Scientist: What surface does the binder cover on this DUF1871 domain-containing protein from Prevotellaceae?

Colleague: Mainly two loops, with exposed backbone and hydrophobic side chains, plus parts of the neighboring helices. The structures and the shifts in binding we discuss all come from computation, with nothing measured.

Scientist: Here is the target: MKEFYKRINLILANWNPLSIPKNTAEVEYLHYIPIIISLCNSKKKLESYLIKISLEMGLPRNKRLLKEISRIVNDIIKESLEQK

And the starting minibinder, our initial working design: SQSLEEQIAQVVKGQFDAYGIDDKDLENAVVSLIMKEAGKVGNITEEKMGKVLAKVLPKAQKLTDDPQIKEDLKTILGNKHFIRVIARLVVNN

Modelled complex:
């Protein structure tokens, strides 16, 4: 669980949707991780959640965002499968 | 090591890129306006940063004739996450 949590945080910090400095990015997105982990068994639910929080963060719903989220969803699901 | 202005510029650039705003002069002016208005306020908090950015918004909007960009600036500068991030950068520097 701690290892998986840390790997999810690395994915989110590297994505860095708010474009903040690296050290800040490593802590800014931590609070999303518990829900992300609970949704890892459904690609569709995880994608919907990441879209929702992205819009809350002020990102526009456009093709660029949706492509980024698709990549992030695939990375998170790949990581979740390696935990088993 | 990044200066405060460089950190704010990075965040503003990220928002402009996300919105597809291709206007570097406007982008730089927004950064300069944030630095100028935030510099007038001691002991920045999220609430005070919200007021700072509310003063920046109309000044930034005057620098473009594009109504879509004016609306995008309102969304960017009024977003709670953006406000909190900028406030945190100022407090930490």
């Amino acid at each position: 669980m701690k290892e998986f949590y840390k790997r999810i945080n690395l994915i989110l910090a590297n994505w860095n949707p708010l474009s903040i400095p690296k050290n800040t990015a490593e802590v800014e997105y931590l609070h999303y991780i518990p829900i992300i982990i609970s949704l890892c068994n459904s690609k569709k639910k995880l994608e919907s959640y990441l879209i929702k929080i992205s819009l809350e963060m002020g990102l526009p719903r456009n093709k660029r965002l949706l492509k980024e989220i698709s990549r992030i969803v695939n990375d998170i699901i790949k990581e979740s499968l390696e935990q088993k | 090591s990044q200066s405060l202005e460089e950190q704010i510029a990075q965040v503003v650039k990220g928002q402009f890129d996300a919105y597809g705003i291709d206007d570097k002069d406007l982008e730089n002016a927004v950064v300069s306006l944030i630095m100028k208005e935030a510099g007038k306020v001691g002991n920045i908090t999220e609430e005070k940063m919200g007021k700072v950015l509310a003063k920046v918004l109309p000044k930034a909007q005057k620098l473009t004739d594009d109504p879509q960009i004016k609306e995008d600036l309102k969304t960017i500068l009024g977003n709670k996450h953006f406000i909190r991030v900028i406030a945190r950068l100022v407090v930490n520097n």

What does Y19F/V85M do?

Colleague: Binder Tyr19, in helix 1, hydrogen-bonds to the target's Gly58 backbone and rests against Gly58 and Pro60. Val85, in helix 5, lies on target Ile20. Computed binding goes down sharply. Phe19 keeps only Pro60, Met85 reaches Ile20 and Glu28, and binder Asp17 and Asn79 lose their hydrogen bonds. The missing hydroxyl may matter, but the changes can't be separated.

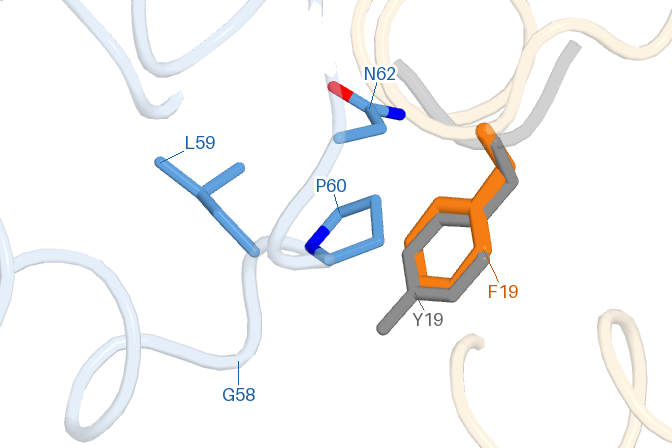
Y19F near target Gly58 and Pro60, with the old side chain gray, the new one orange and target residues blue. Throughout, dashed lines are the polar contacts of just the one model drawn; the text goes by what most predictions agree on, which may be fewer bonds.

Scientist: And Q10H/N79S?

Colleague: Gln10, in helix 1, hydrogen-bonds to the backbone of target Ser19 and Ile20, while Asn79, in a binder loop, bonds to that of target Glu56. This mutant is strongly disfavored by the calculation. No reliable bound arrangement emerges, perhaps because polar anchors on both sides of the site are disturbed together.

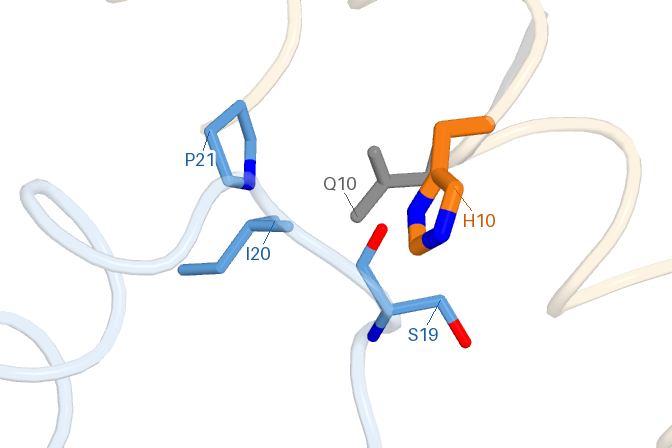
Q10H beside target Ser19, Ile20 and Pro21.

Scientist: What about Q7M/Q10H?

Colleague: This again replaces Gln10, along with Gln7, a turn earlier, which leans on target Pro21. It comes out far behind in the prediction. Met7 still meets Pro21, and His10 touches and bonds to Ser19, but the Ile20 bond is gone. A rigid ring may not reproduce glutamine's geometry, though Met7 could also contribute.

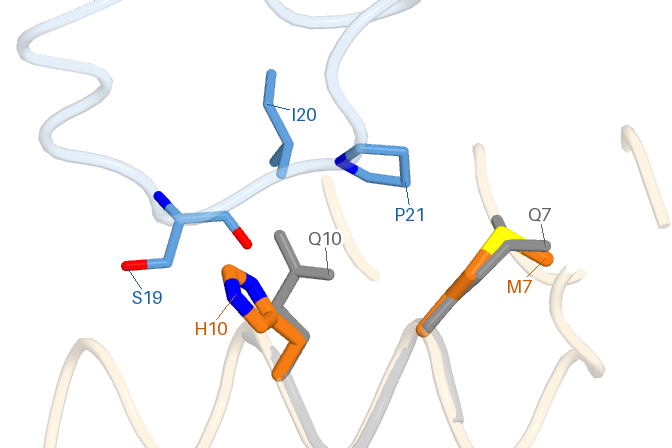
Q7M/Q10H beside target Ser19, Ile20 and Pro21.

Scientist: How does Q10K/V11T fare?

Colleague: Next to Gln10 and its backbone bonds, binder Val11 sits against target Ile20. Computed binding goes down a long way, and the binder's placement becomes uncertain. Lysine lacks the amide and threonine makes a hydrophobic contact more polar, so either could be responsible.

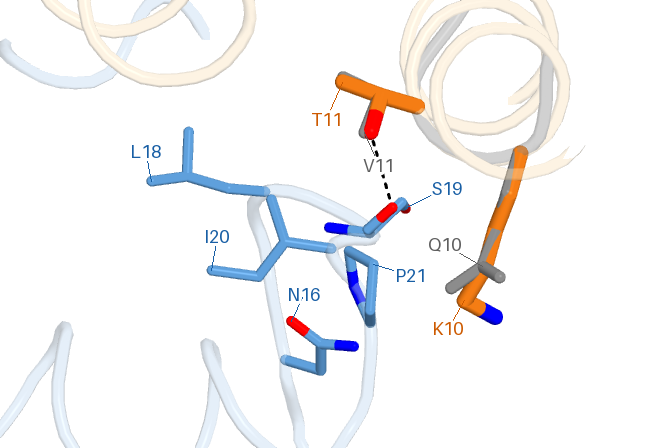
Q10K/V11T near target Asn16, Ser19 and Ile20.

Scientist: And Q2K/V11L?

Colleague: Gln2, at the binder's N-terminal end, only grazes target Pro21, whereas Val11 has that Ile20 contact. The pair is heavily disfavored by the calculation, with no trustworthy complex to inspect. Val11 may need a particular shape as well as hydrophobicity, but its change isn't isolated.

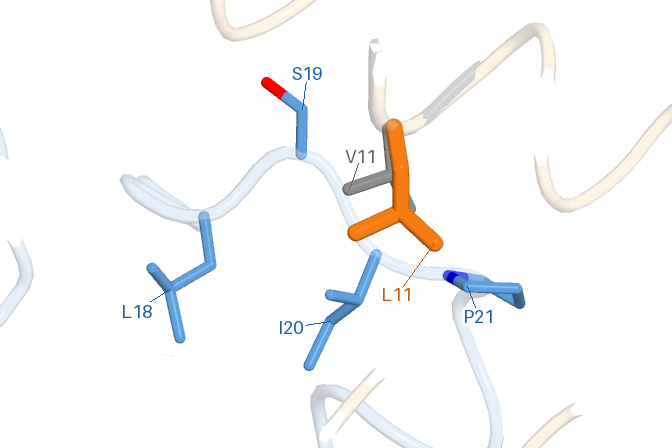
V11L near target Leu18, Ser19 and Ile20.

Scientist: What happens with Q10L alone?

Colleague: It replaces the amide that bonds to target Ser19 and Ile20. In the prediction, the mutant comes out far behind. Leu10 just brushes Ser19. Its side chain cannot hydrogen-bond, which probably leaves the loop's backbone without a partner.

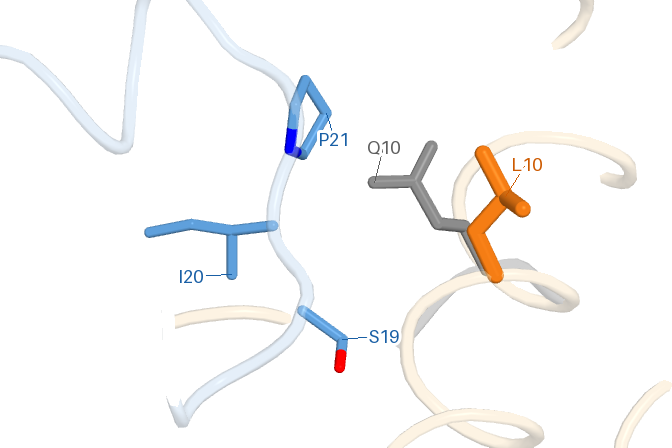
Q10L opposite target Ser19 and Ile20.

Scientist: What does H81N do?

Colleague: His81, in the binder's helix 5, lies against target Glu56 and Met57 and bonds to the Glu56 backbone. Computed binding goes down. Asn81 retains only the Met57 contact, suggesting that the smaller side chain covers too little of this patch.

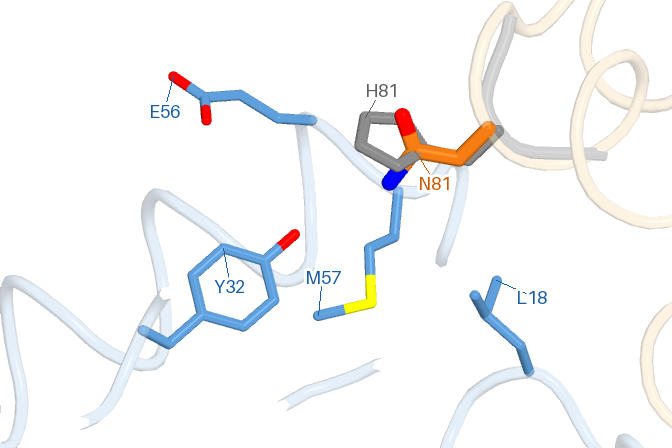
H81N near target Glu56 and Met57.

Scientist: And Q10M?

Colleague: Gln10's backbone partners, target Ser19 and Ile20, now face a flexible, nonpolar chain. The change is disfavored by the calculation, though less severely than leucine. Met10 settles on target Pro21, which may partly offset the lost hydrogen bonds.

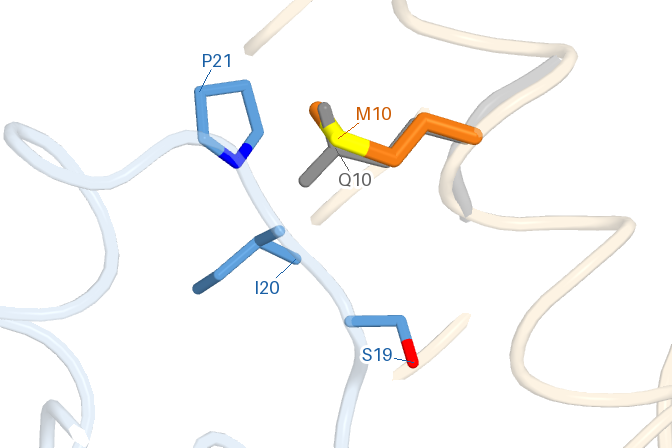
Q10M near target Ser19, Ile20 and Pro21.

Scientist: How about G14L?

Colleague: Gly14, in the binder's helix 1, makes only glancing contact with target Ser19. This one comes out well behind in the prediction, without a dependable docking position. There may simply be no room for a bulky side chain so close to the loop.

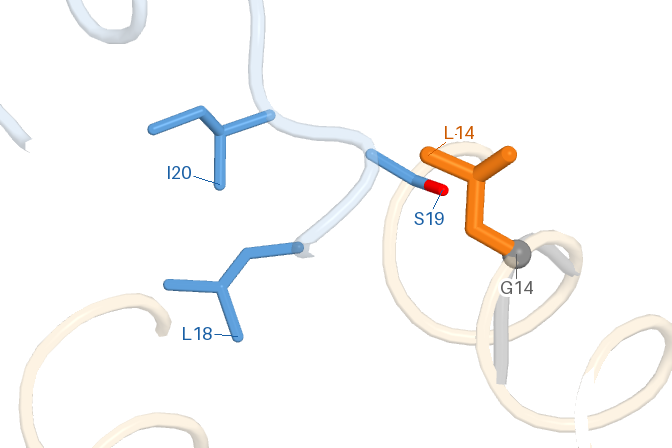
G14L laid onto the earlier design's pose, near target Leu18, Ser19 and Ile20.

Scientist: What of V11W/D17Q?

Colleague: Val11 contacts target Ile20, and Asp17, further along helix 1, bonds through its own backbone to target Arg64. Computed binding goes down steeply. Trp11 merely skims Leu18 and Ser19, and Gln17 hardly reaches Arg64. Binder Asn79 and Leu89 also lose their holds on target Glu56 and Pro21. The large ring may push the binder out of position, although D17Q could share the blame.

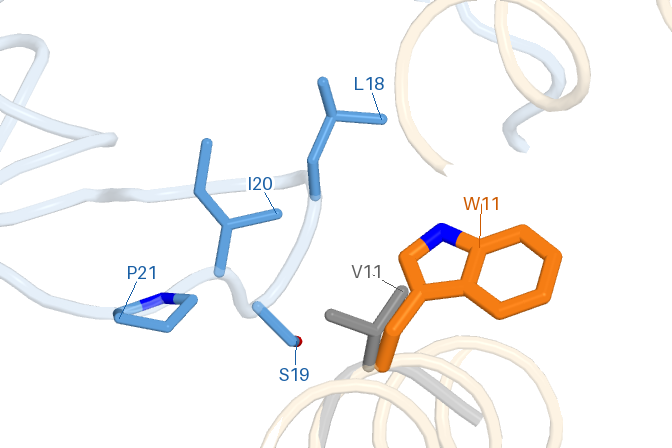
V11W near target Leu18, Ser19 and Ile20.

Scientist: And Q15R?

Colleague: Gln15, in helix 1, lightly touches target Pro17, Leu18, Gly58 and Leu59. The mutant is favored by the calculation and becomes the working design. Arg15 hydrogen-bonds to the backbone of target Met57. Its longer chain presumably brings a donor within reach of the carbonyl oxygen.

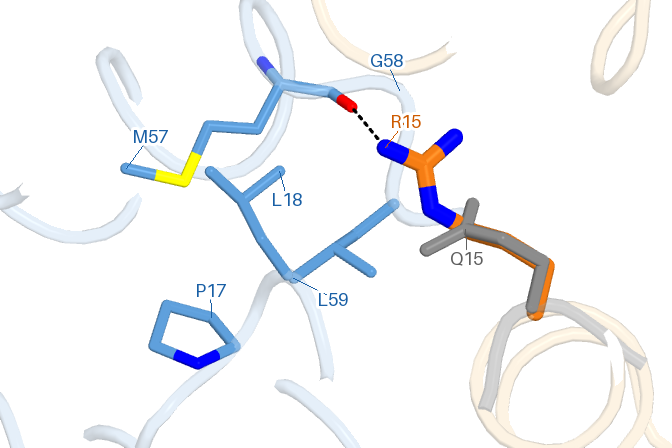
Q15R near target Leu18, Met57, Gly58 and Leu59.

Scientist: With Arg15 in place, what does Q10E/V30I do?

Colleague: Gln10 still bonds to target Ser19 and Ile20, while Val30, in helix 2, has no lasting target contact. The pair comes out behind in the prediction. Ile30 stays off the interface, and Glu10 scarcely touches Ser19. Glutamate has nearly glutamine's shape but cannot normally donate a hydrogen bond, a plausible cause, though V30I isn't excluded.

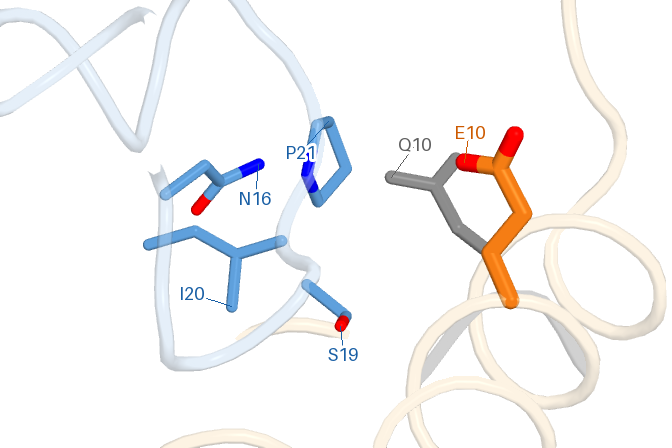
Q10E near target Asn16, Ser19 and Ile20.

Scientist: What about K24P?

Colleague: Lys24, also in helix 2, doesn't consistently touch the target. Computed binding is about unchanged, and the working design keeps lysine. Pro24 makes no regular contact either, which likely explains the indifference.

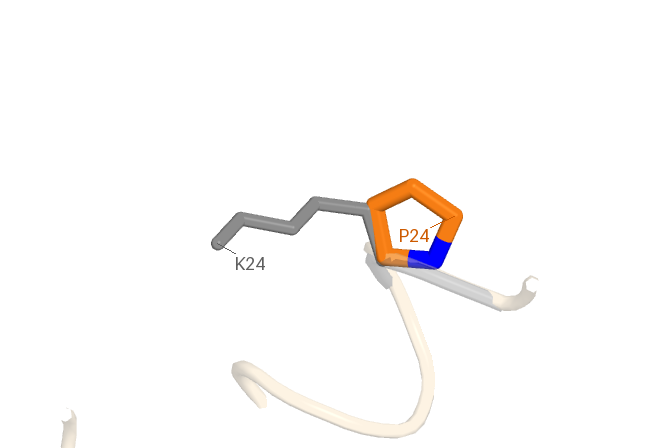
K24P, with no target residue close enough to be drawn.

Scientist: And D17H/L89V?

Colleague: Asp17 has its backbone bond to target Arg64, and Leu89, in helix 5, rests on target Pro21. Together the changes are disfavored by the calculation. His17 both contacts and hydrogen-bonds to Arg64, and Val89 still meets Pro21, so the contacts don't explain it. Losing a negative charge near arginine or shortening the leucine might be the cost.

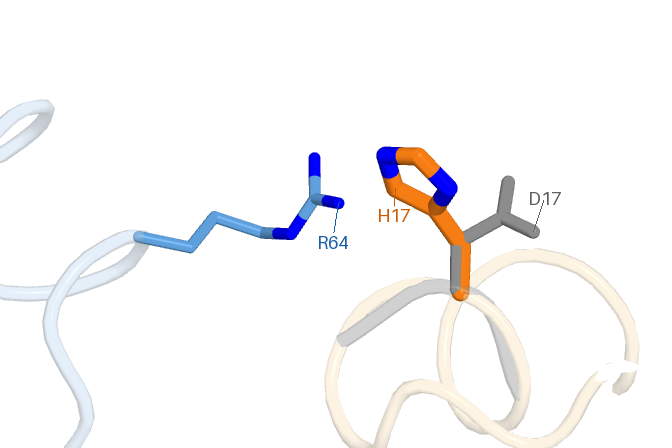
D17H beside target Arg64.

Scientist: How does T75N/H81Y fare?

Colleague: Thr75, in helix 4, has no persistent target contact. In the working design, His81 lies against target Glu56 and Met57, no longer showing its hydrogen bond. Computed binding goes up, and both changes are carried forward. Asn75 remains off the interface, while Tyr81 keeps those neighbors and adds target Leu18. Broader coverage by the larger ring would fit the result with asparagine at 81, but a contribution from T75N remains possible.

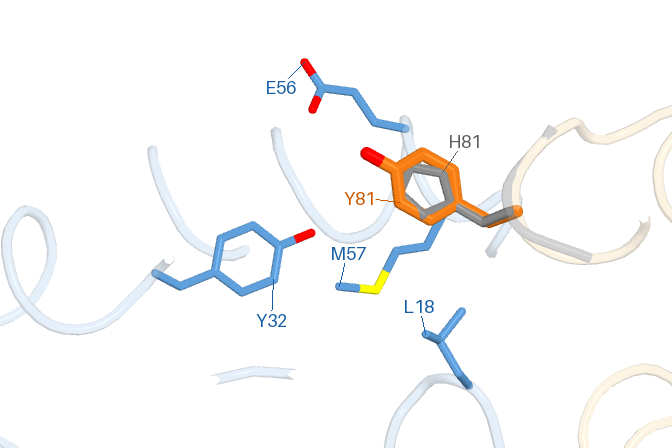
H81Y near target Leu18, Glu56 and Met57.

Scientist: And R15L?

Colleague: Arg15 supplies the hydrogen bond to the target's Met57 backbone. Leucine comes out behind in the prediction, so arginine stays. Leu15 only grazes target Leu59. Considered alongside glutamine, this suggests the position needs both reach and a donor.

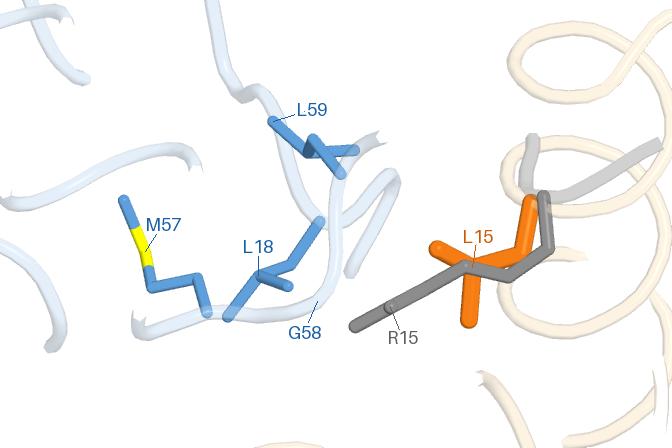
R15L near target Met57, Gly58 and Leu59.

Scientist: Which design is best overall?

Colleague: The one carrying Q15R/T75N/H81Y, which comes out far ahead of the start in the prediction, with a confidently modelled interface: SQSLEEQIAQVVKGRFDAYGIDDKDLENAVVSLIMKEAGKVGNITEEKMGKVLAKVLPKAQKLTDDPQIKEDLKNILGNKYFIRVIARLVVNN

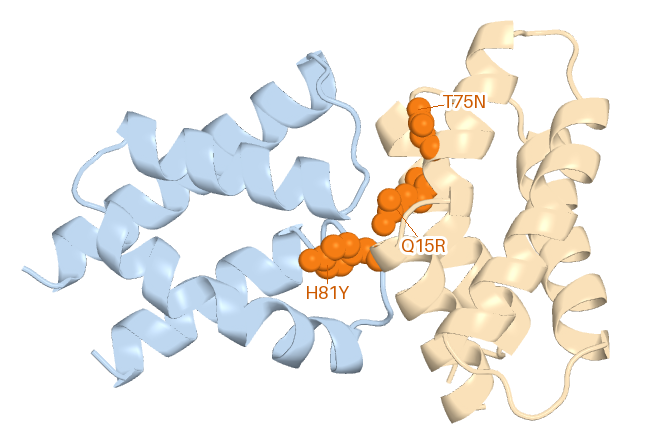
The whole final complex, with the target pale blue, the binder pale orange and side chains that differ from the start as orange spheres.

Scientist: So what does this target want from a binder?

Colleague: The predictions favor polar side chains that reach its exposed backbone. The clearest cases are binder Gln10, whose amide pairs with target Ser19 and Ile20, and Arg15, a long donor for Met57. Binder Tyr19 and Asn79 likewise bond to target Gly58 and Glu56, though their changes are never isolated.

Around those bonds, the predictions favor fitted packing: binder Val11 and Val85 on target Ile20, Gln7 and Leu89 on Pro21, and probably a large aromatic at 81 across Leu18, Glu56 and Met57. Binder Arg88 adds a salt bridge to target Glu28, and the Ala18 backbone bonds to target Asn62, both untested.

The calculation argues against replacing Gln10, adding bulk at Gly14, putting leucine at 15 or shrinking residue 81. Be wary of altering Val11 too, since every mutant that does so falls far behind in the prediction, although always with a second change.